A minibinder against a transposase IS200-like domain

A phenylalanine marked the site on the target, a transposase IS200-like domain-containing protein. It lay on a strand, offering both a backbone to pair with and an aromatic ring to rest against.

Target sequence: MANTYIQLYVHIVFSVKARHALIPKRHKTELHQYITGIITKRKQKVIQINSMPDHIHILIGMTPGIALSDLVQSIKIGSTRFINRQGWIAGKFQWQEGFGAFSYSRSQLNTVAAYIENQEEHHSRQTFHEEYLEFLKRFNIPYDAKYVFDLEAPLESPRR

Starting binder, 66 residues: QKVDAVLVLHAKKDGKKVAVITYIEDGKVKKKIVPANNKDVNKVLRSLMKKMAEQVGDAEMIAFFN

Predicted complex (target, then binder):
Amino acid sequence: MANTYIQLYVHIVFSVKARHALIPKRHKTELHQYITGIITKRKQKVIQINSMPDHIHILIGMTPGIALSDLVQSIKIGSTRFINRQGWIAGKFQWQEGFGAFSYSRSQLNTVAAYIENQEEHHSRQTFHEEYLEFLKRFNIPYDAKYVFDLEAPLESPRR
Amino acid sequence: QKVDAVLVLHAKKDGKKVAVITYIEDGKVKKKIVPANNKDVNKVLRSLMKKMAEQVGDAEMIAFFN
Repeated sequence: MANTYIQLYVHIVFSVKARHALIPKRHKTELHQYITGIITKRKQKVIQINSMPDHIHILIGMTPGIALSDLVQSIKIGSTRFINRQGWIAGKFQWQEGFGAFSYSRSQLNTVAAYIENQEEHHSRQTFHEEYLEFLKRFNIPYDAKYVFDLEAPLESPRR
Repeated sequence: QKVDAVLVLHAKKDGKKVAVITYIEDGKVKKKIVPANNKDVNKVLRSLMKKMAEQVGDAEMIAFFN
């Protein structure tokens, strides 16, 4: 009998490095399935995953077995190799170094999952840069213009 | 002590790659700078994630982060 009682929920966000080598929208479901496989192989629970051409959101219920930065590294390495192997883009795909991780209570889980699910609608009104600054403000994390500039707006997503 | 959010950003300091780990503890912003490698980053994150697990009472994750 398995006893899986997850109480630690982490929302992970990271962005694509190069503006000319974004995630193609037509292939994002395949990418999400591949990343879900990486996470599940490490016995972590994927609650929600979604991406825009320039960034990805992953909501995870954490269980024992892997440290967060090792999990993020596994996701980045595995998905980078997968994207490049598929020939989806005319360049070398890379993720930007670094990531954000935000903890949430169980009561917030449905709201955060819905937010992640509706990324296309959300970004019809807001760039990733604006979204990331809003997360920093919500968590009262002071931003430093030197570090935030690595999150500049993507070329493919419409700005509204 | 309560830890709510962790942000790991990579930067250069004195020509070397570092990880700037910014987090919220008890409503205050705190920052640690370590070399940008998984071992050093994991050492800091392990402590912070343990505190997050303690806040929610997740005994299995608390034990994992010990």

Every structure and binding outcome here was computed, and none was measured. In the starting model, the binder's first strand paired with target F99, A101 and S103, while its helices lay against a surface including target L8, P64 and L68. Each trial changed the template, meaning the best design so far.

Trial 1. My read on V to F at position 41 was a probable loss in predicted affinity. The valine, in the binder's first helix, had only grazed target S69, and the variant could not be placed reliably. The ring may have been too bulky there.

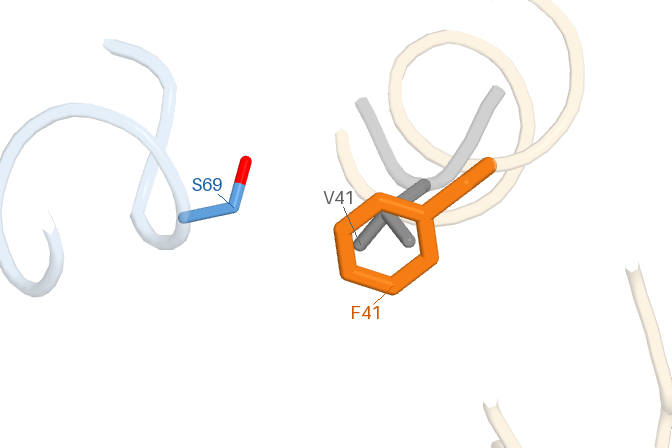
V to F at position 41 is shown near target S69, with the old side chain gray, the new one orange and the target blue. Throughout, dashed lines are the polar contacts of just the one model drawn; the text goes by what most predictions agree on, which may be fewer bonds.

Trial 2. The variant with M to P at position 52 was a weaker predicted binder than the template. The methionine had rested against target L8 and S103, and no dependable pose emerged with proline. Lacking a backbone NH, proline probably disturbed the first helix as well as removing that packing.

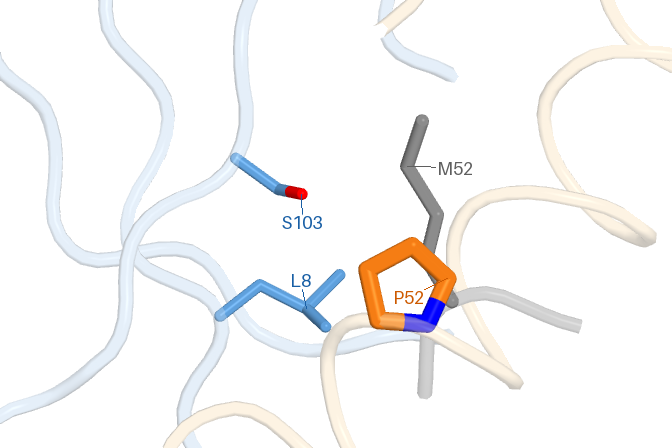
M to P at position 52 is shown with target L8 and S103.

Trial 3. Given V to T at position 29 and F to Y at position 65, predicted binding rose. On the third strand, binder T29 kept valine's contact with target P142 and added a hydrogen bond to the backbone of target N140. In the second helix, where phenylalanine had made no lasting contact, binder Y65 lay against target A67 and hydrogen-bonded to the backbone of target L68. Binder N38 lost its hydrogen bond to target Q73. Either new hydroxyl could have helped, and both changes entered the template.

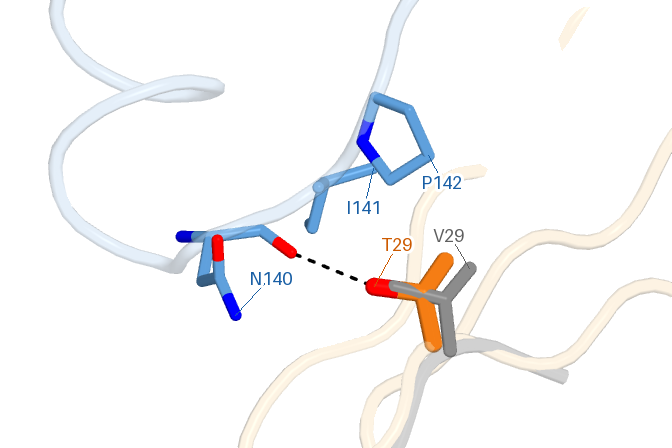
V to T at position 29 is shown with target N140, I141 and P142.

Trial 4. In summary, F to V at position 64 was a predicted setback. The ring, in the second helix, had covered the target loop from P64 to A67. The variant's placement was uncertain, but valine was probably too small to span that loop.

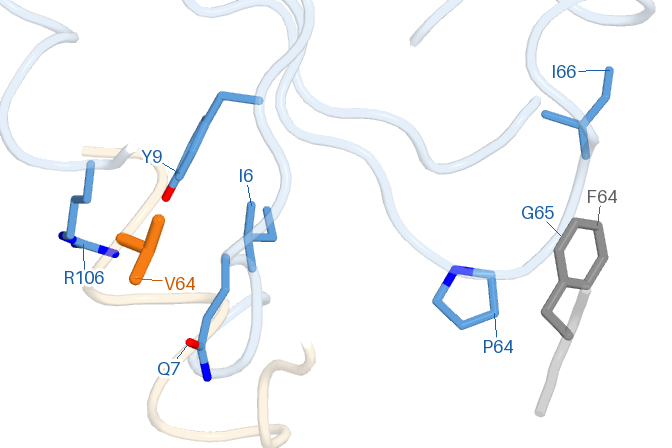
F to V at position 64 is overlaid on the template's pose near target P64, G65 and I66.

Trial 5. Against this target, the variant with E to K at position 60 was a worse predicted binder than the template. The glutamate, early in the second helix, had leaned on target P64. Reversing its charge left no trustworthy pose, although there had been no salt bridge with the target to break.

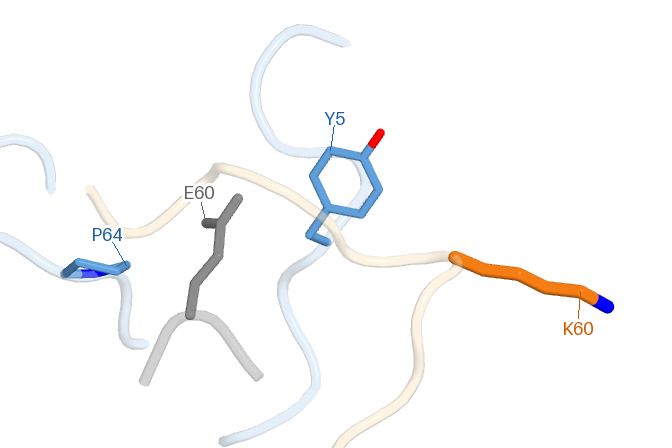
E to K at position 60 is overlaid on the template's pose beside target Y5 and P64.

Trial 6. I read E to Q at position 60 as a large loss in predicted affinity. Glutamine kept roughly the shape that had met target P64, yet the pose was again unresolved. This suggested that shape alone was not enough.

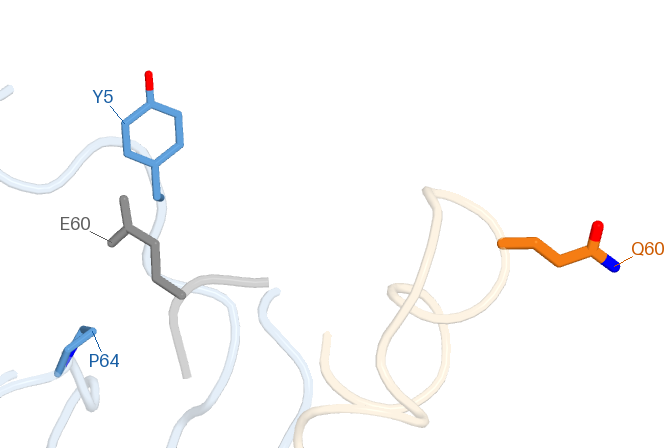
E to Q at position 60 is overlaid on the template's pose beside target Y5 and P64.

Trial 7. The variant with E to S at position 60 was predicted to bind more weakly than the template. It too lacked a reliable pose. All three replacements removed a negative charge, which may have stabilized the start of the helix. The contact with target P64 did not explain why glutamine fared worst.

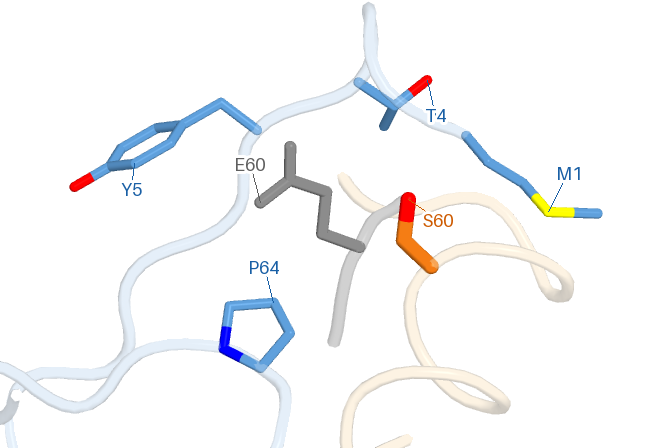
E to S at position 60 is shown with target M1, T4, Y5 and P64.

Trial 8. Given L to F at position 7, predicted binding stayed about level. This first-strand residue still touched target Y132, L136 and I141, and now reached target G100 and F102, while binder N38 met target Q73. The hydrophobic patch apparently accepted a ring without rewarding it, and the template kept leucine.

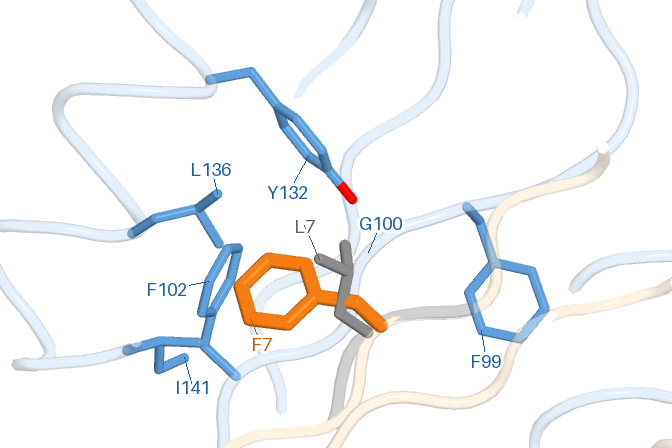
L to F at position 7 is shown with target G100, F102, Y132, L136 and I141.

Trial 9. Taken together, H to R at position 10 and Y to W at position 65 were a predicted setback. Binder H10, on the first strand, had touched and hydrogen-bonded to target E97, and binder Y65 had bonded to the backbone of target L68. The variant found no convincing placement. Losing the tyrosine hydroxyl may have mattered, but neither change was tested alone.

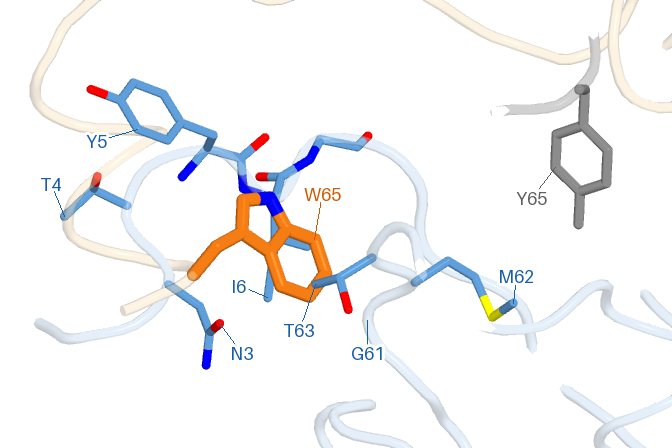
Y to W at position 65 is overlaid on the template's pose near target Y5, Q7, M62 and T63.

Trial 10. The variant with L to I at position 7 and G to A at position 57 was modelled as a worse binder of the target than the template. Binder L7 had sat against target Y132, L136 and I141, while binder G57, in a loop, had brushed target Q7. With the new pose uncertain, altered branching and a stiffer loop both remained possible causes.

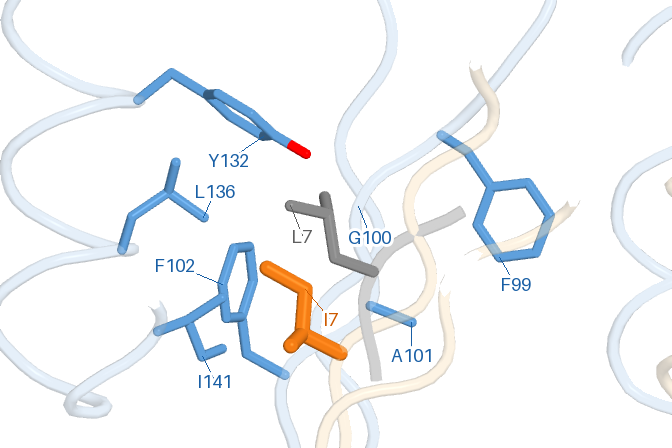
L to I at position 7 is shown with target F102, Y132, L136 and I141.

Trial 11. My read on L to N at position 9 was a large gain in predicted affinity. The first-strand leucine had pressed against target Y132 and Y147, whereas asparagine only skimmed target Y147 and V148. Binder K31 gained a salt bridge to target D144, binder N38 hydrogen-bonded to target S69, and binder L7 traded target Y132 for F102. Target E97 lost its hydrogen bond with binder H10 and its salt bridge with binder K17. Asparagine's own contacts did not explain the gain, though it may have let the surrounding interface settle differently. The change entered the template.

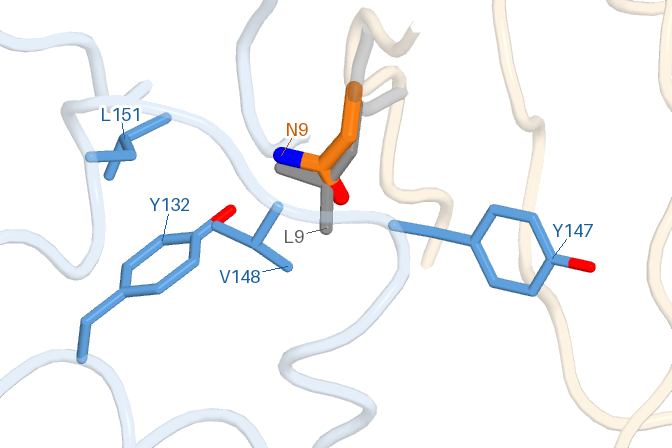
L to N at position 9 is shown with target Y132, Y147, V148 and L151.

Trial 12. The variant with A to P at position 5 was a far weaker predicted binder than the template. Proline kept alanine's contacts with target F102 and F139 and added target I141, and binder H10 and K17 regained their bonds to target E97. However, binder D4 lost its backbone hydrogen bond to target S103, and binder I24 left target I141. Proline probably distorted the first strand where it paired with the target.

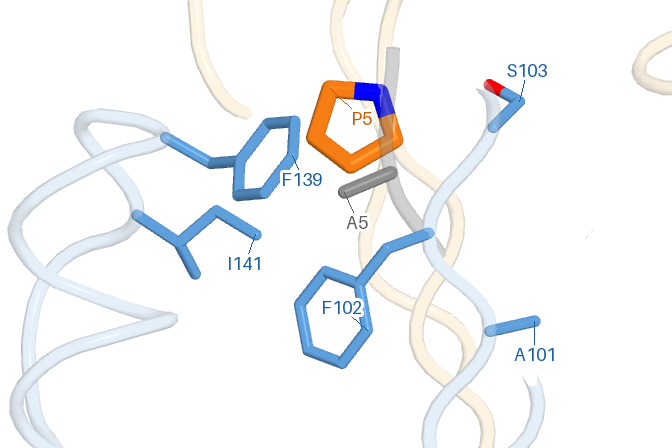
A to P at position 5 is shown with target F102, S103, F139 and I141.

Trial 13. Given V to Y at position 6, predicted binding rose sharply. Tyrosine preserved the first strand's backbone hydrogen bond to target A101 and added packing against target F99 and A101. The pose shifted, bringing binder D4, V8 and T29 against target I141, G98 and Y147, respectively. Binder A5 left target F139, and binder L7 left target F102 and L136. The ring plausibly covered nonpolar surface beyond valine's reach, and it was carried forward.

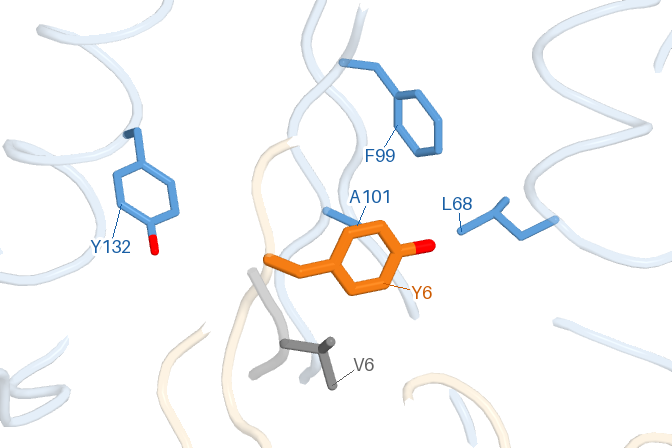
V to Y at position 6 is shown with target L68, F99, A101 and Y132.

Trial 14. In summary, D to N at position 58 was a large predicted setback. The loop aspartate had lain against target Q7 and hydrogen-bonded to the backbone of target Q7 and L8, but asparagine scarcely reached target Y5 and Q7. The binder moved, separating its T29 from target Y147 and its V56 from target L8. A carboxylate probably held the backbone NH groups better than a neutral amide could.

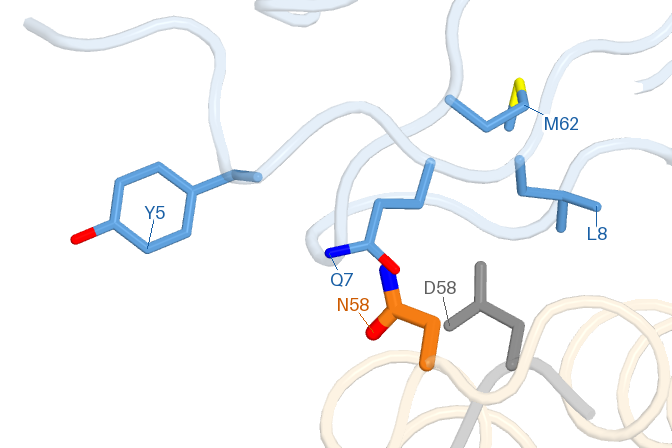
D to N at position 58 is shown with target Y5, Q7, L8 and M62.

Trial 15. Against this target, the variant with F to Y at position 64 was a far worse predicted binder than the template. The ring still covered target P64 to A67, and hydrogen bonds formed to the backbone of target I66 and A67. As the pose shifted, binder V8 met target F99 and binder D4 left target I141. These contacts did not readily explain the loss, though accommodating the hydroxyl may have displaced the binder.

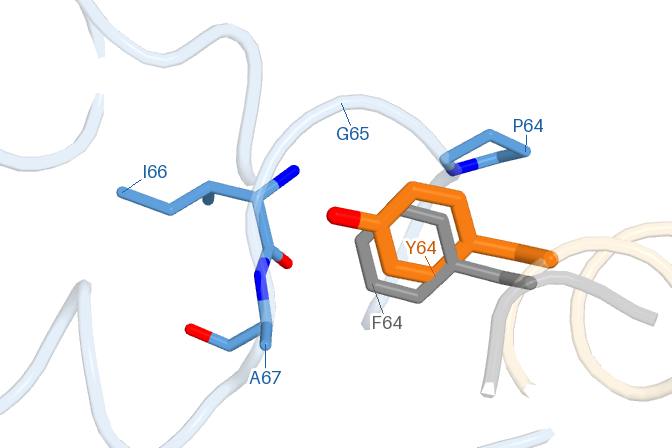
F to Y at position 64 is shown with target P64, G65, I66 and A67.

Trial 16. I read N to L at position 9 with M to K at position 49 as a large loss in predicted affinity. Binder N9 had held no steady contact, binder M49 had reached from the first helix to target L68, and the variant could not be positioned with confidence. Undoing the change from trial 11 and putting a charge against a hydrophobic patch could each have contributed.

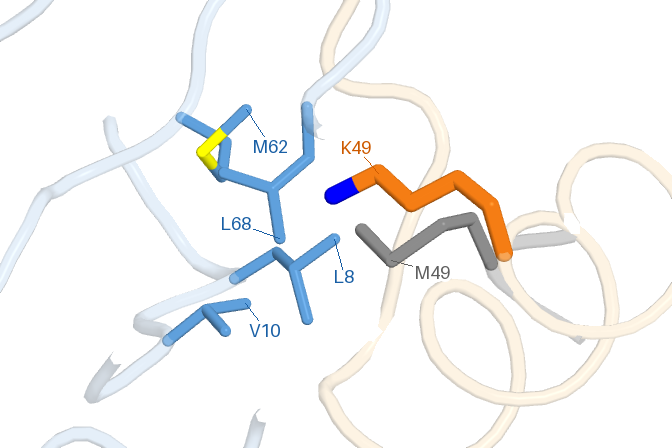
M to K at position 49 is overlaid on the template's pose near target L8, V10, M62 and L68.

The best design was the template from trial 13, which carried V to Y at position 6, L to N at position 9, V to T at position 29 and F to Y at position 65. Its interface was modelled with confidence, and its predicted binding was far better than at the start.

Final binder: QKVDAYLVNHAKKDGKKVAVITYIEDGKTKKKIVPANNKDVNKVLRSLMKKMAEQVGDAEMIAFYN

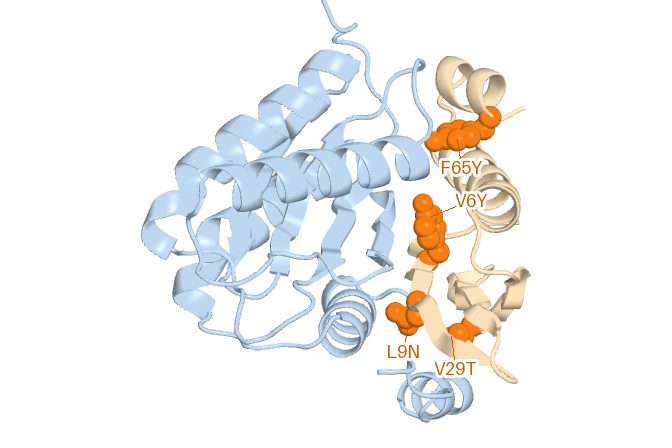
The final complex is shown with the target pale blue, the binder pale orange and the side chains that differ from the start as orange spheres.

The predictions favored a binder strand whose positions 4, 6 and 8 paired with the backbone of target S103, A101 and F99. Along it, they preferred tyrosine at position 6 against target F99, accepted leucine or phenylalanine at 7, and preferred polar asparagine to leucine at 9. Elsewhere on the binder, they favored aspartate at 58 for the backbone of target Q7 and L8, glutamate at 60, and phenylalanine at 64 over target P64 to A67. Binder methionines at 49, 52 and 61 supplied nonpolar packing, and hydroxyl-bearing residues at 29 and 65 were favored as a pair. The predictions argued against proline at binder position 5 or 52, phenylalanine at 41, removing the negative charge at 58 or 60, and either shrinking the side chain at 64 or giving it a hydroxyl.